# Reshaping a helical minibinder against an NTF2-family protein

A cysteine sat where a strand gave way to a loop, in a site that mixed leucines with charged and polar side chains. That site belonged to our target, a nuclear transport factor 2 family protein from Actinomycetota.

Target sequence: MTQTTTPIVRPDPAGRRSAGRELLETLAARDFDRVLDCLETDATMRALLPSGPAEFHGAIQIVENLRTWFGCAHEFEVLNGTFDEVGGRPHVTWRFRLHPTPWGDDAWHVIEQQAYLHDGERIASIDLLCSGFQPDGLS

The binder, 68 residues long, laid two helices against it.

Starting sequence: PPETADEAVDEYFDTYGQRADDLIAEYRARAGGPEANNFTREEKARFKRLNAEAWRESERIQRRFRAQ

Here is the predicted structure of the unmutated complex.
């Protein structure tokens, strides 16, 4: 018996198909191979970090950096994530709670980032603001 | 003054990026080149203030263009 059903067009809850929403979802899942698929091969990222500005050139370099920030944490919680457009400009945010930090601090930390994007089918550029890793709770 | 969200975003990120780059250039001039690997306490505080300004400006832009 084949399981045949009439195809149902399932509406996207956000009403949008975009690389930015896919970036948020795949990054929150820490699926870095799928994060790579969201980016143009020659994508660029400018980041303002607590330690100063940084630039990343190419999808591979961007994903390796995201993996460094989030990939080695033993515990990882998604506190919030949004995707919208600010007057037509794609904008994504995420807030994660994790430990250890990339430098091995075992205390729970929260990090929040915002990114303004340029995209077509894939993301061409990322302009990112970063809160830095902040000790969580009573610190 | 920017008329669109896209212009507003590009302008503020370019401005904030330039301010951060100017701080780096100032640091390099003080430290004598690429061997410098630490900001002073005051320079770190300046980056934190710039970062906080950038976050407030991003929120202001969002509120402005949502109210349009």
């Amino acid at each position: 018996m084949t399981q045949t059903t009439t195809p149902i067009v399932r509406p996207d809850p956000a009403g949008r198909r975009s690389a930015g929403r896919e970036l948020l979802e795949t990054l929150a899942a820490r699926d870095f191979d799928r994060v790579l698929d969201c980016l143009e091969t020659d994508a660029t990222m400018r980041a303002l970090l607590p330690s100063g500005p940084a630039e990343f050139h190419g999808a591979i370099q961007i994903v390796e950096n995201l993996r460094t920030w989030f990939g080695c944490a033993h515990e990882f919680e998604v506190l919030n994530g949004t995707f919208d457009e600010v007057g037509g400009r794609p904008h994504v945010t995420w807030r994660f709670r994790l430990h250890p930090t990339p430098w091995g601090d075992d205390a729970w930390h929260v990090i929040e980032q915002q990114a303004y994007l340029h995209d077509g089918e894939r993301i061409a550029s990322i302009d990112l603001l970063c809160s830095g890793f902040q000790p969580d709770g009573l610190s | 003054p920017p008329e669109t969200a896209d212009e507003a975003v590009d302008e503020y990120f370019d401005t904030y990026g330039q301010r951060a780059d100017d701080l780096i250039a100032e640091y390099r001039a003080r430290a004598g080149g690429p061997e410098a690997n630490n900001f002073t306490r005051e320079e770190k505080a300046r980056f934190k203030r710039l970062n906080a300004e950038a976050w407030r400006e991003s929120e202001r832009i969002q509120r402005r263009f949502r109210a349009q």

Every structure here was computed, and every effect came from comparing predicted interfaces, not from measurement. Each variant was built on the best design so far, the baseline, and judged against it.

## Q62R/A67R

The predicted call on Q62R/A67R was worse. Gln62, on the binder's second helix, had rested against target Val86 and hydrogen-bonded to His91 and Tyr116. Arginine stayed beside His91 but exchanged the rest for a salt bridge with target Asp84, apparently a poor trade. Binder Arg67, in a loop, only grazed target Glu85, though its share could not be separated.

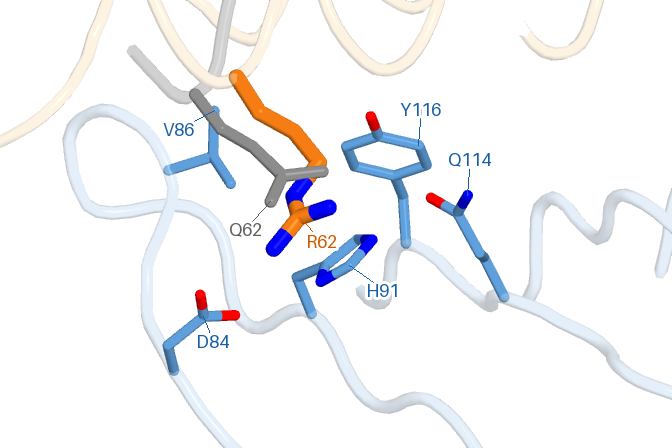
Q62R, with the old side chain gray, the new one orange, and target Asp84, Val86, His91 and Tyr116 blue. Only one of the repeated predictions is pictured each time, with dashes for its possible hydrogen bonds; the description keeps to bonds found in a majority of the models.

## F13Y

With F13Y engineered in, the target was expected to find the binder an essentially unchanged partner. Phe13, on the first helix, lay against target Arg46, Asp127, Leu128 and Leu129. Tyrosine swapped Leu129 for Leu48 and bonded to the Leu128 backbone, while binder Gln62 lost its bond to target His91. Gains and losses may have cancelled, and phenylalanine stayed.

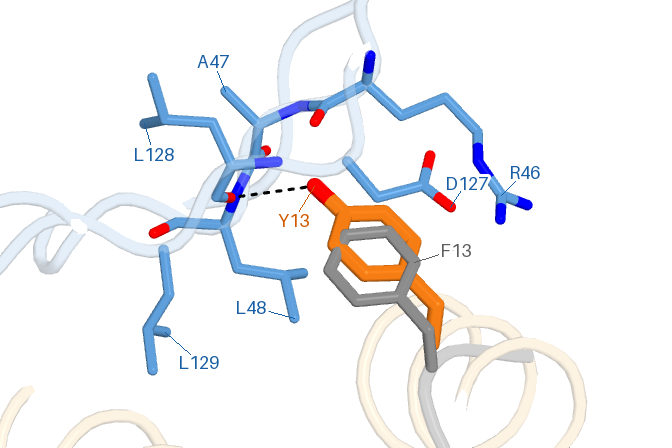
F13Y among target Arg46, Leu48, Asp127, Leu128 and Leu129.

## A20V

With A20V applied, predicted binding was reduced. Ala20, on the first helix, touched target Pro53, and valine reached Gly52 as well. New hydrogen bonds also appeared elsewhere, so the contacts did not explain the decline.

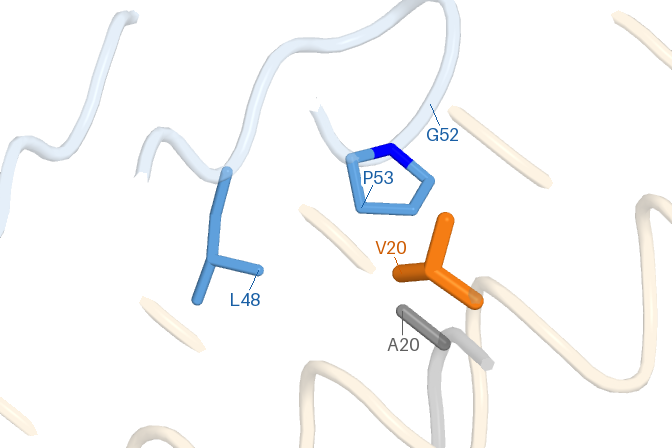
A20V beside target Leu48, Gly52 and Pro53.

## D6H/F13Y

For D6H/F13Y, the computed call was no real difference. On the first helix, histidine replaced Asp6's salt bridge to target Arg89 with simple packing. Binder Tyr13 bonded to the target backbone from Asp127 to Leu129, and binder Gln62 again lost its bond to target His91. Neither change was kept.

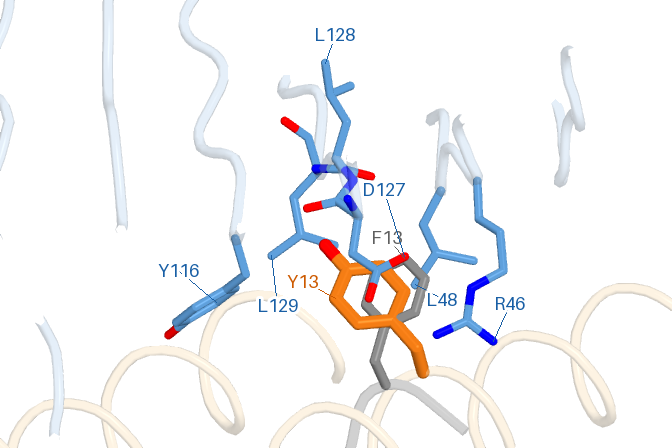
F13Y with target Arg46, Leu48, Tyr116 and Asp127 to Leu129.

## F13I/F47L

Given F13I/F47L, the target was predicted to find a tighter partner. Binder Ile13 held target Arg46 and Asp127, gained Leu48, and released Leu128 and Leu129. On the second helix, Phe47 had leaned on target Gly52 and Pro53, whereas leucine merely brushed Pro50 and Ser51. A smaller residue may have suited that loop, but neither change was tested alone. The pair became the baseline.

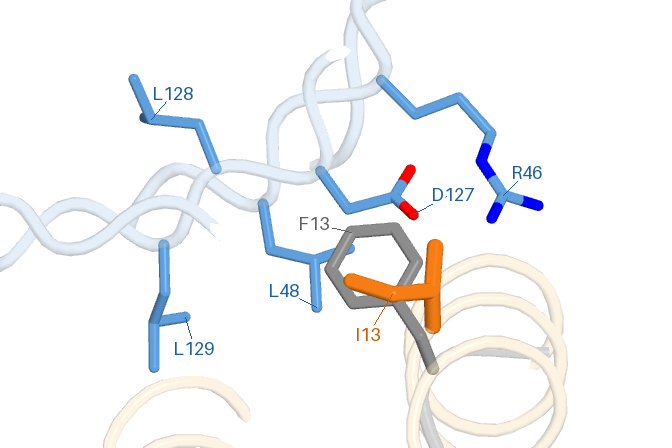
F13I against target Arg46, Leu48 and Asp127 to Leu129.

## I13F/Q62I

After I13F/Q62I, modelled binding was enhanced. The restored binder Phe13 added target Tyr116 and Leu128 to isoleucine's contacts. Binder Ile62 gave up hydrogen bonds to target Gln114 and Tyr116 but stayed on Val86, a plausible match of nonpolar side chains. Elsewhere, binder Asp10 paired with target Arg89, and binder Asn51 bonded to the backbone of target Leu48. Both changes were carried forward and shared the credit.

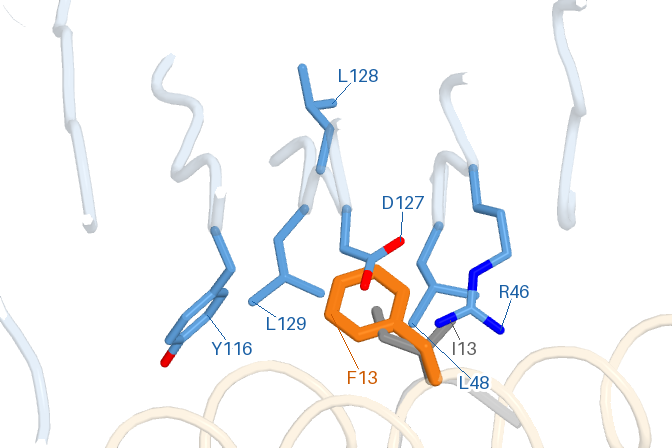
I13F amid target Arg46, Leu48, Tyr116, Asp127 and Leu128.

## D6Y/N51R

The prediction for D6Y/N51R came out far worse. Asn51, on the second helix, had used its compact amide to bond to the target backbone at Leu48, Leu49 and Cys130. Arginine retained only the contact with target Pro50, and binder Trp55 lost its own bond to the Cys130 backbone. Tyrosine at binder position 6 also forfeited the salt bridge to target Arg89, so both changes may have hurt.

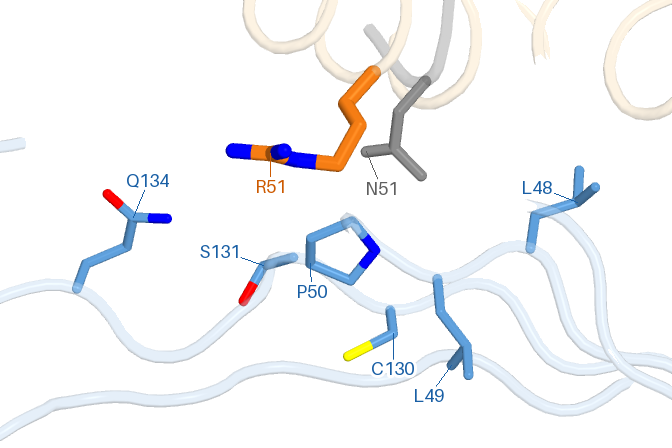
N51R near target Leu48, Leu49, Pro50 and Cys130.

## F13V/A54L

F13V/A54L made the binder a far looser partner in the prediction. Valine at binder position 13 fell short of target Tyr116 and Leu128. On the second helix, Leu54 pressed on target Leu48 and Leu129, which alanine had hardly reached, and binder Trp55 lost its bond to target Cys130. Since isoleucine had been tolerated at 13, crowding at 54 was a reasonable but unproven suspect.

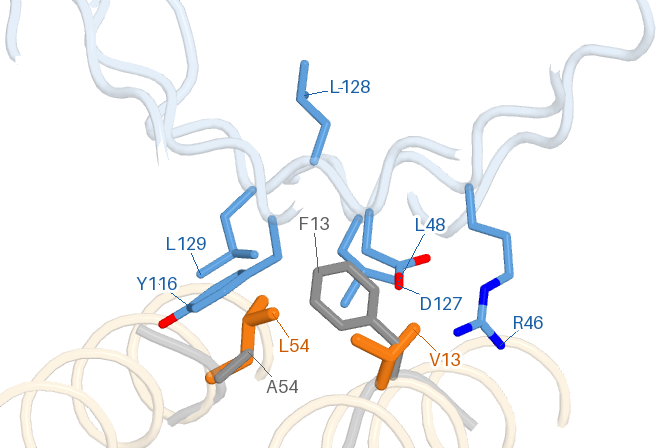
F13V/A54L with target Arg46, Leu48, Tyr116, Leu128 and Leu129.

## A45R/N51Q

With A45R/N51Q in place, computed binding was weakened. Position 45, on the second helix, made no lasting target contact before or after. Binder Gln51 kept the backbone bond to target Cys130 but lost those to Leu48 and Leu49, and binder Trp55 lost its bond too. The same amide, one carbon farther out, seemed to fit less well.

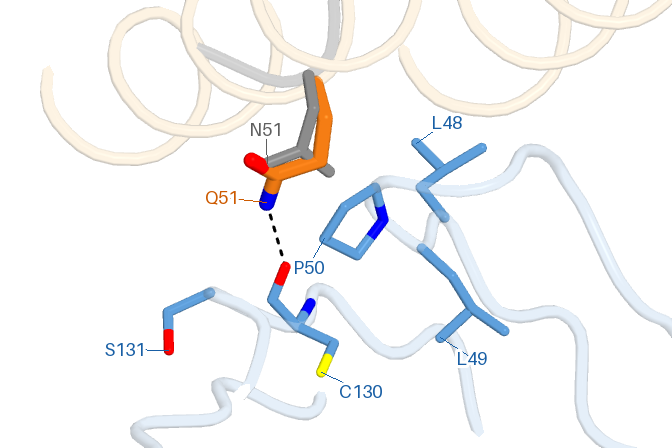
N51Q beside target Leu48, Leu49, Pro50 and Cys130.

## L47Y/K48S

The modelled verdict on L47Y/K48S was worse. Binder Tyr47 bonded to the backbone of target Leu49 and settled against Pro50 and Gly52, while its neighbour Ser48 dropped lysine's faint contact with Pro50. Binder Asn51 meanwhile lost Pro50 and its bonds to target Leu48 and Cys130. The ring may have won its contacts at Asn51's expense.

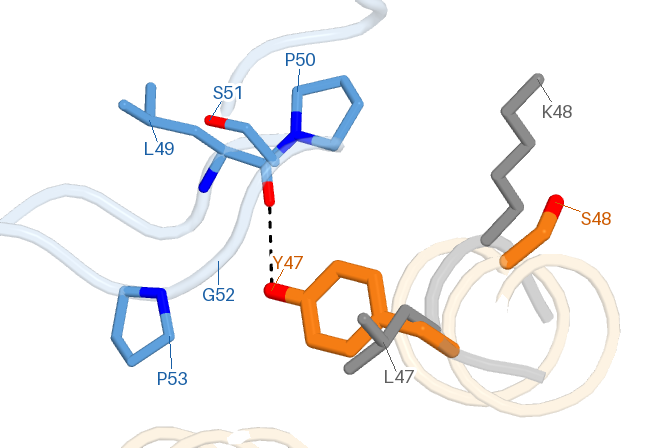
L47Y/K48S along target Leu49 to Pro53.

## D21S

Offered D21S, the target was expected to find much the same partner. Aspartate and serine alike only skimmed target Pro53 from the first helix, suggesting a peripheral position. Binder Asn51 lost its bond to target Leu48 without evident cost, and the baseline stood.

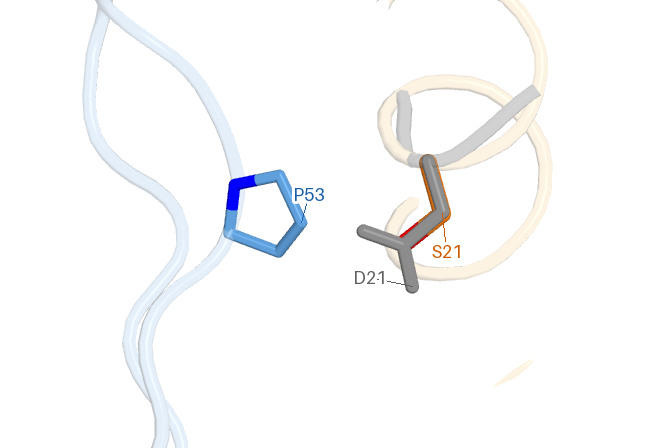
D21S next to target Pro53.

## D21I/N51L

Under D21I/N51L, predicted binding fell. Binder Ile21 made fuller contact with target Pro53. Binder Leu51 lay against target Leu48 and Pro50, but its hydrocarbon side chain could not replace asparagine's hydrogen bonds, and binder Trp55's bond to target Cys130 also went. The added packing apparently did not cover those losses.

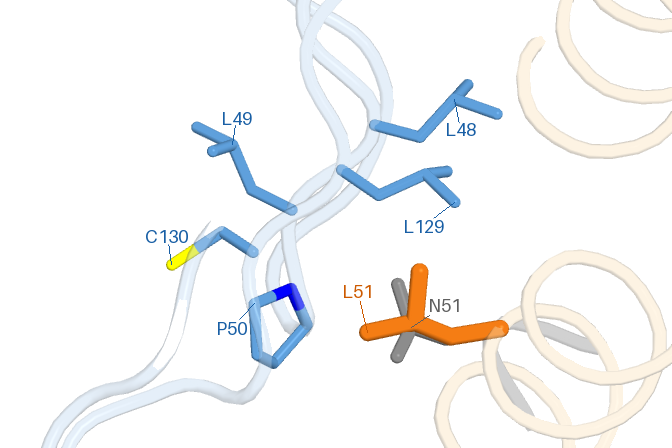
N51L among target Leu48, Leu49, Pro50 and Cys130.

## N51M

For N51M, the predicted call was about the same. Methionine also surrendered asparagine's hydrogen bonds, but it lay along target Leu49, Pro50 and Gly52, and binder Trp55 kept its bond to target Cys130. Contacts along the first helix shifted as well. Flexible packing may have compensated, so asparagine's bonds were not indispensable, although it remained in the baseline.

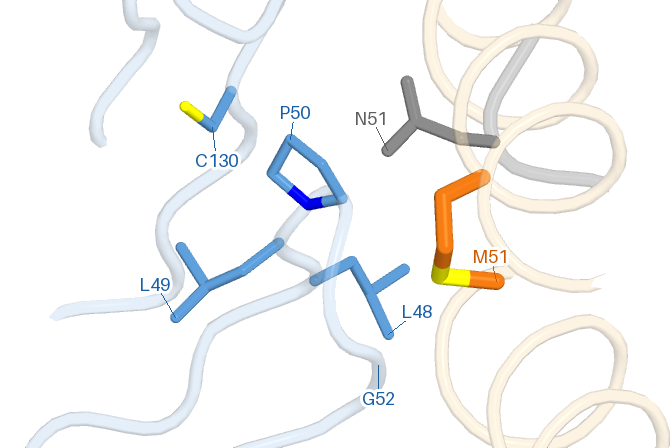
N51M with target Leu49, Pro50, Gly52 and Cys130.

## N51T

With N51T built in, the target was predicted to meet a looser partner. Threonine kept the backbone bond to target Leu49 but lost Leu48 and Cys130, and binder Trp55's bond to Cys130 disappeared. This short, branched side chain probably offered neither asparagine's geometry nor methionine's reach.

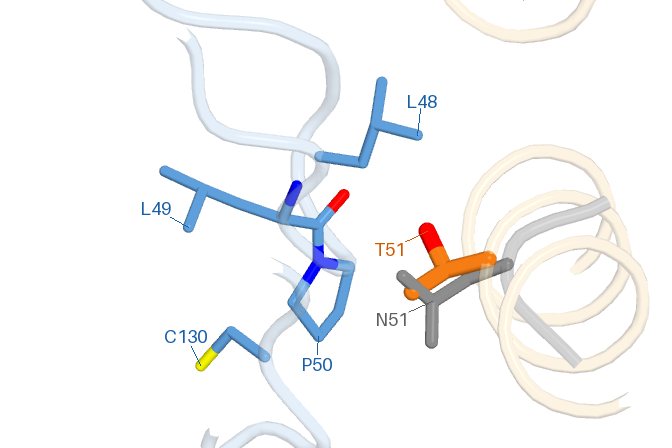
N51T facing target Leu48, Leu49, Pro50 and Cys130.

## Y12L

With Y12L applied, computed binding was strengthened. Tyr12, on the first helix, had scarcely met target Leu129, whereas leucine nestled against it. Binder Ser58 joined in on Leu129, and binder Trp55 reached target Gln113. Better nonpolar fit seemed to outweigh the losses, which included binder Asp10's salt bridge to target Arg89. This variant became the baseline.

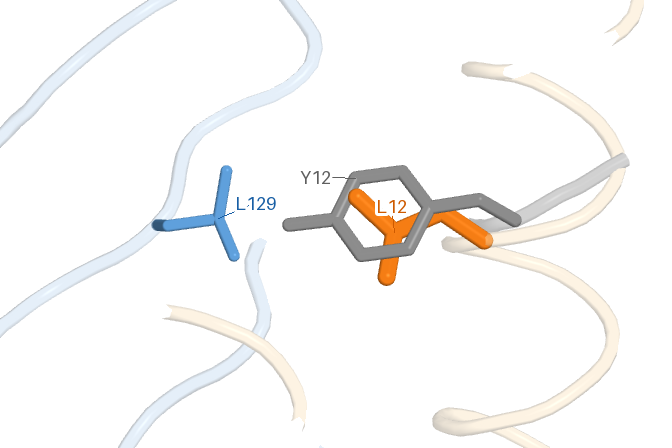
Y12L beside target Leu129.

## V9Y/A20Q

The computed verdict on V9Y/A20Q was little difference. On the first helix, Tyr9 sat against target Tyr116 as valine had, while Gln20 kept target Pro53 and added Gly52 and a backbone bond to Leu49. Binder Asp6 gained bonds to Tyr116, but binder Asp14 lost its salt bridge to target Arg46. The exchange looked even, and neither change was adopted.

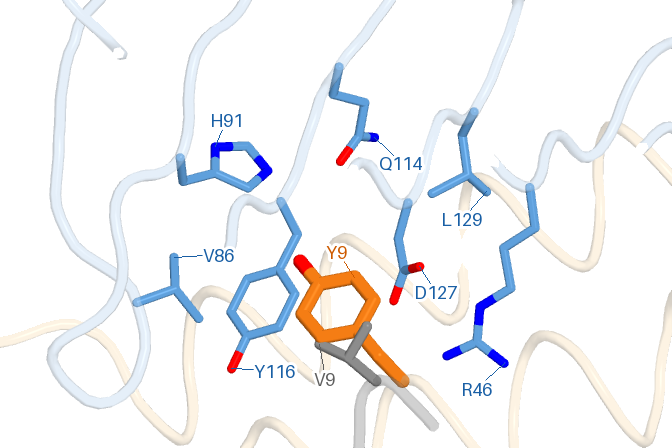
V9Y with target Arg46, Val86, Tyr116 and Asp127.

## N51W

N51W left the target with a looser predicted partner. Tryptophan retained target Leu49, Pro50 and the Cys130 backbone bond, and extended to Ser131. However, binder Leu12 and Ser58 both came off target Leu129, suggesting that the bulky ring disturbed nearby packing. Asparagine stayed.

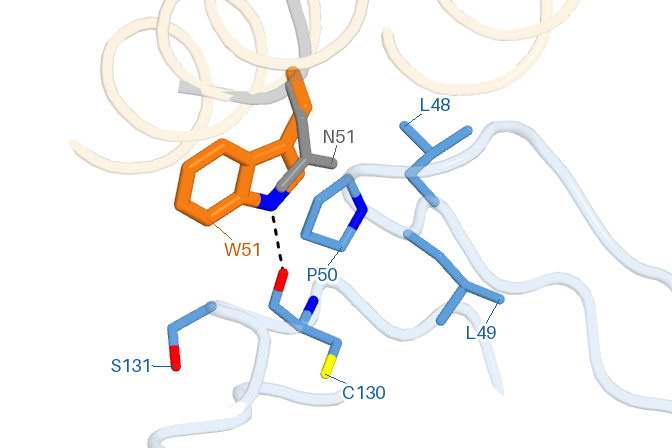
N51W against target Leu49, Pro50, Cys130 and Ser131.

## Y12L/F47L/Q62I

The best design overall was the Y12L variant, which differed from the start by Y12L/F47L/Q62I, position 13 having returned to phenylalanine. It ranked far above the start, with a confidently predicted interface.

Final sequence: PPETADEAVDELFDTYGQRADDLIAEYRARAGGPEANNFTREEKARLKRLNAEAWRESERIIRRFRAQ

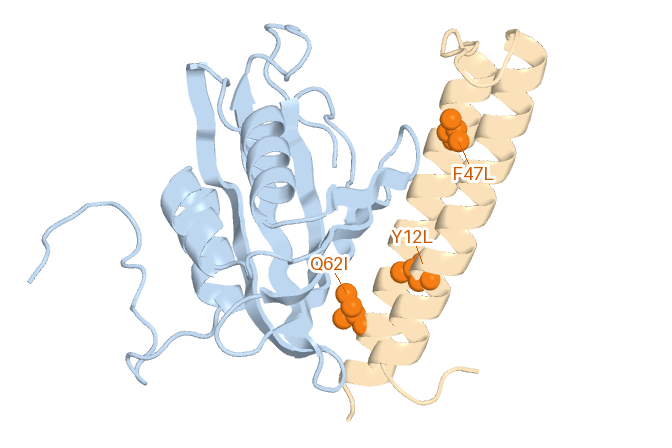
The whole final complex, with the target pale blue, the binder pale orange and the Y12L/F47L/Q62I side chains as orange spheres.

So what did this target want? The predictions favored nonpolar cover for target Leu129, supplied by binder Leu12, Phe13 and Trp55, and for target Val86, supplied by binder Ala5, Ile62 and Phe65. Around that core, binder Ser58 hydrogen-bonded to target Gln114 and Tyr116, while binder Asp6, Asp10 and Asp14 met the target's Arg89 or Arg46. Several of these positions, including Trp55 and Ser58, were never varied, so their importance rested on contacts alone.

At binder position 51, between the target's Pro50 loop and Cys130, the predictions favored asparagine and tolerated methionine. They disfavored threonine and tryptophan, along with paired changes that placed arginine, glutamine or leucine there. They also argued against valine at binder position 20 and, less cleanly because the changes came in pairs, against valine at 13, an aromatic ring at 47, leucine at 54 and arginine at 62. Above all, they favored side chains that fitted without disturbing their neighbours' contacts at target Leu129 and Cys130.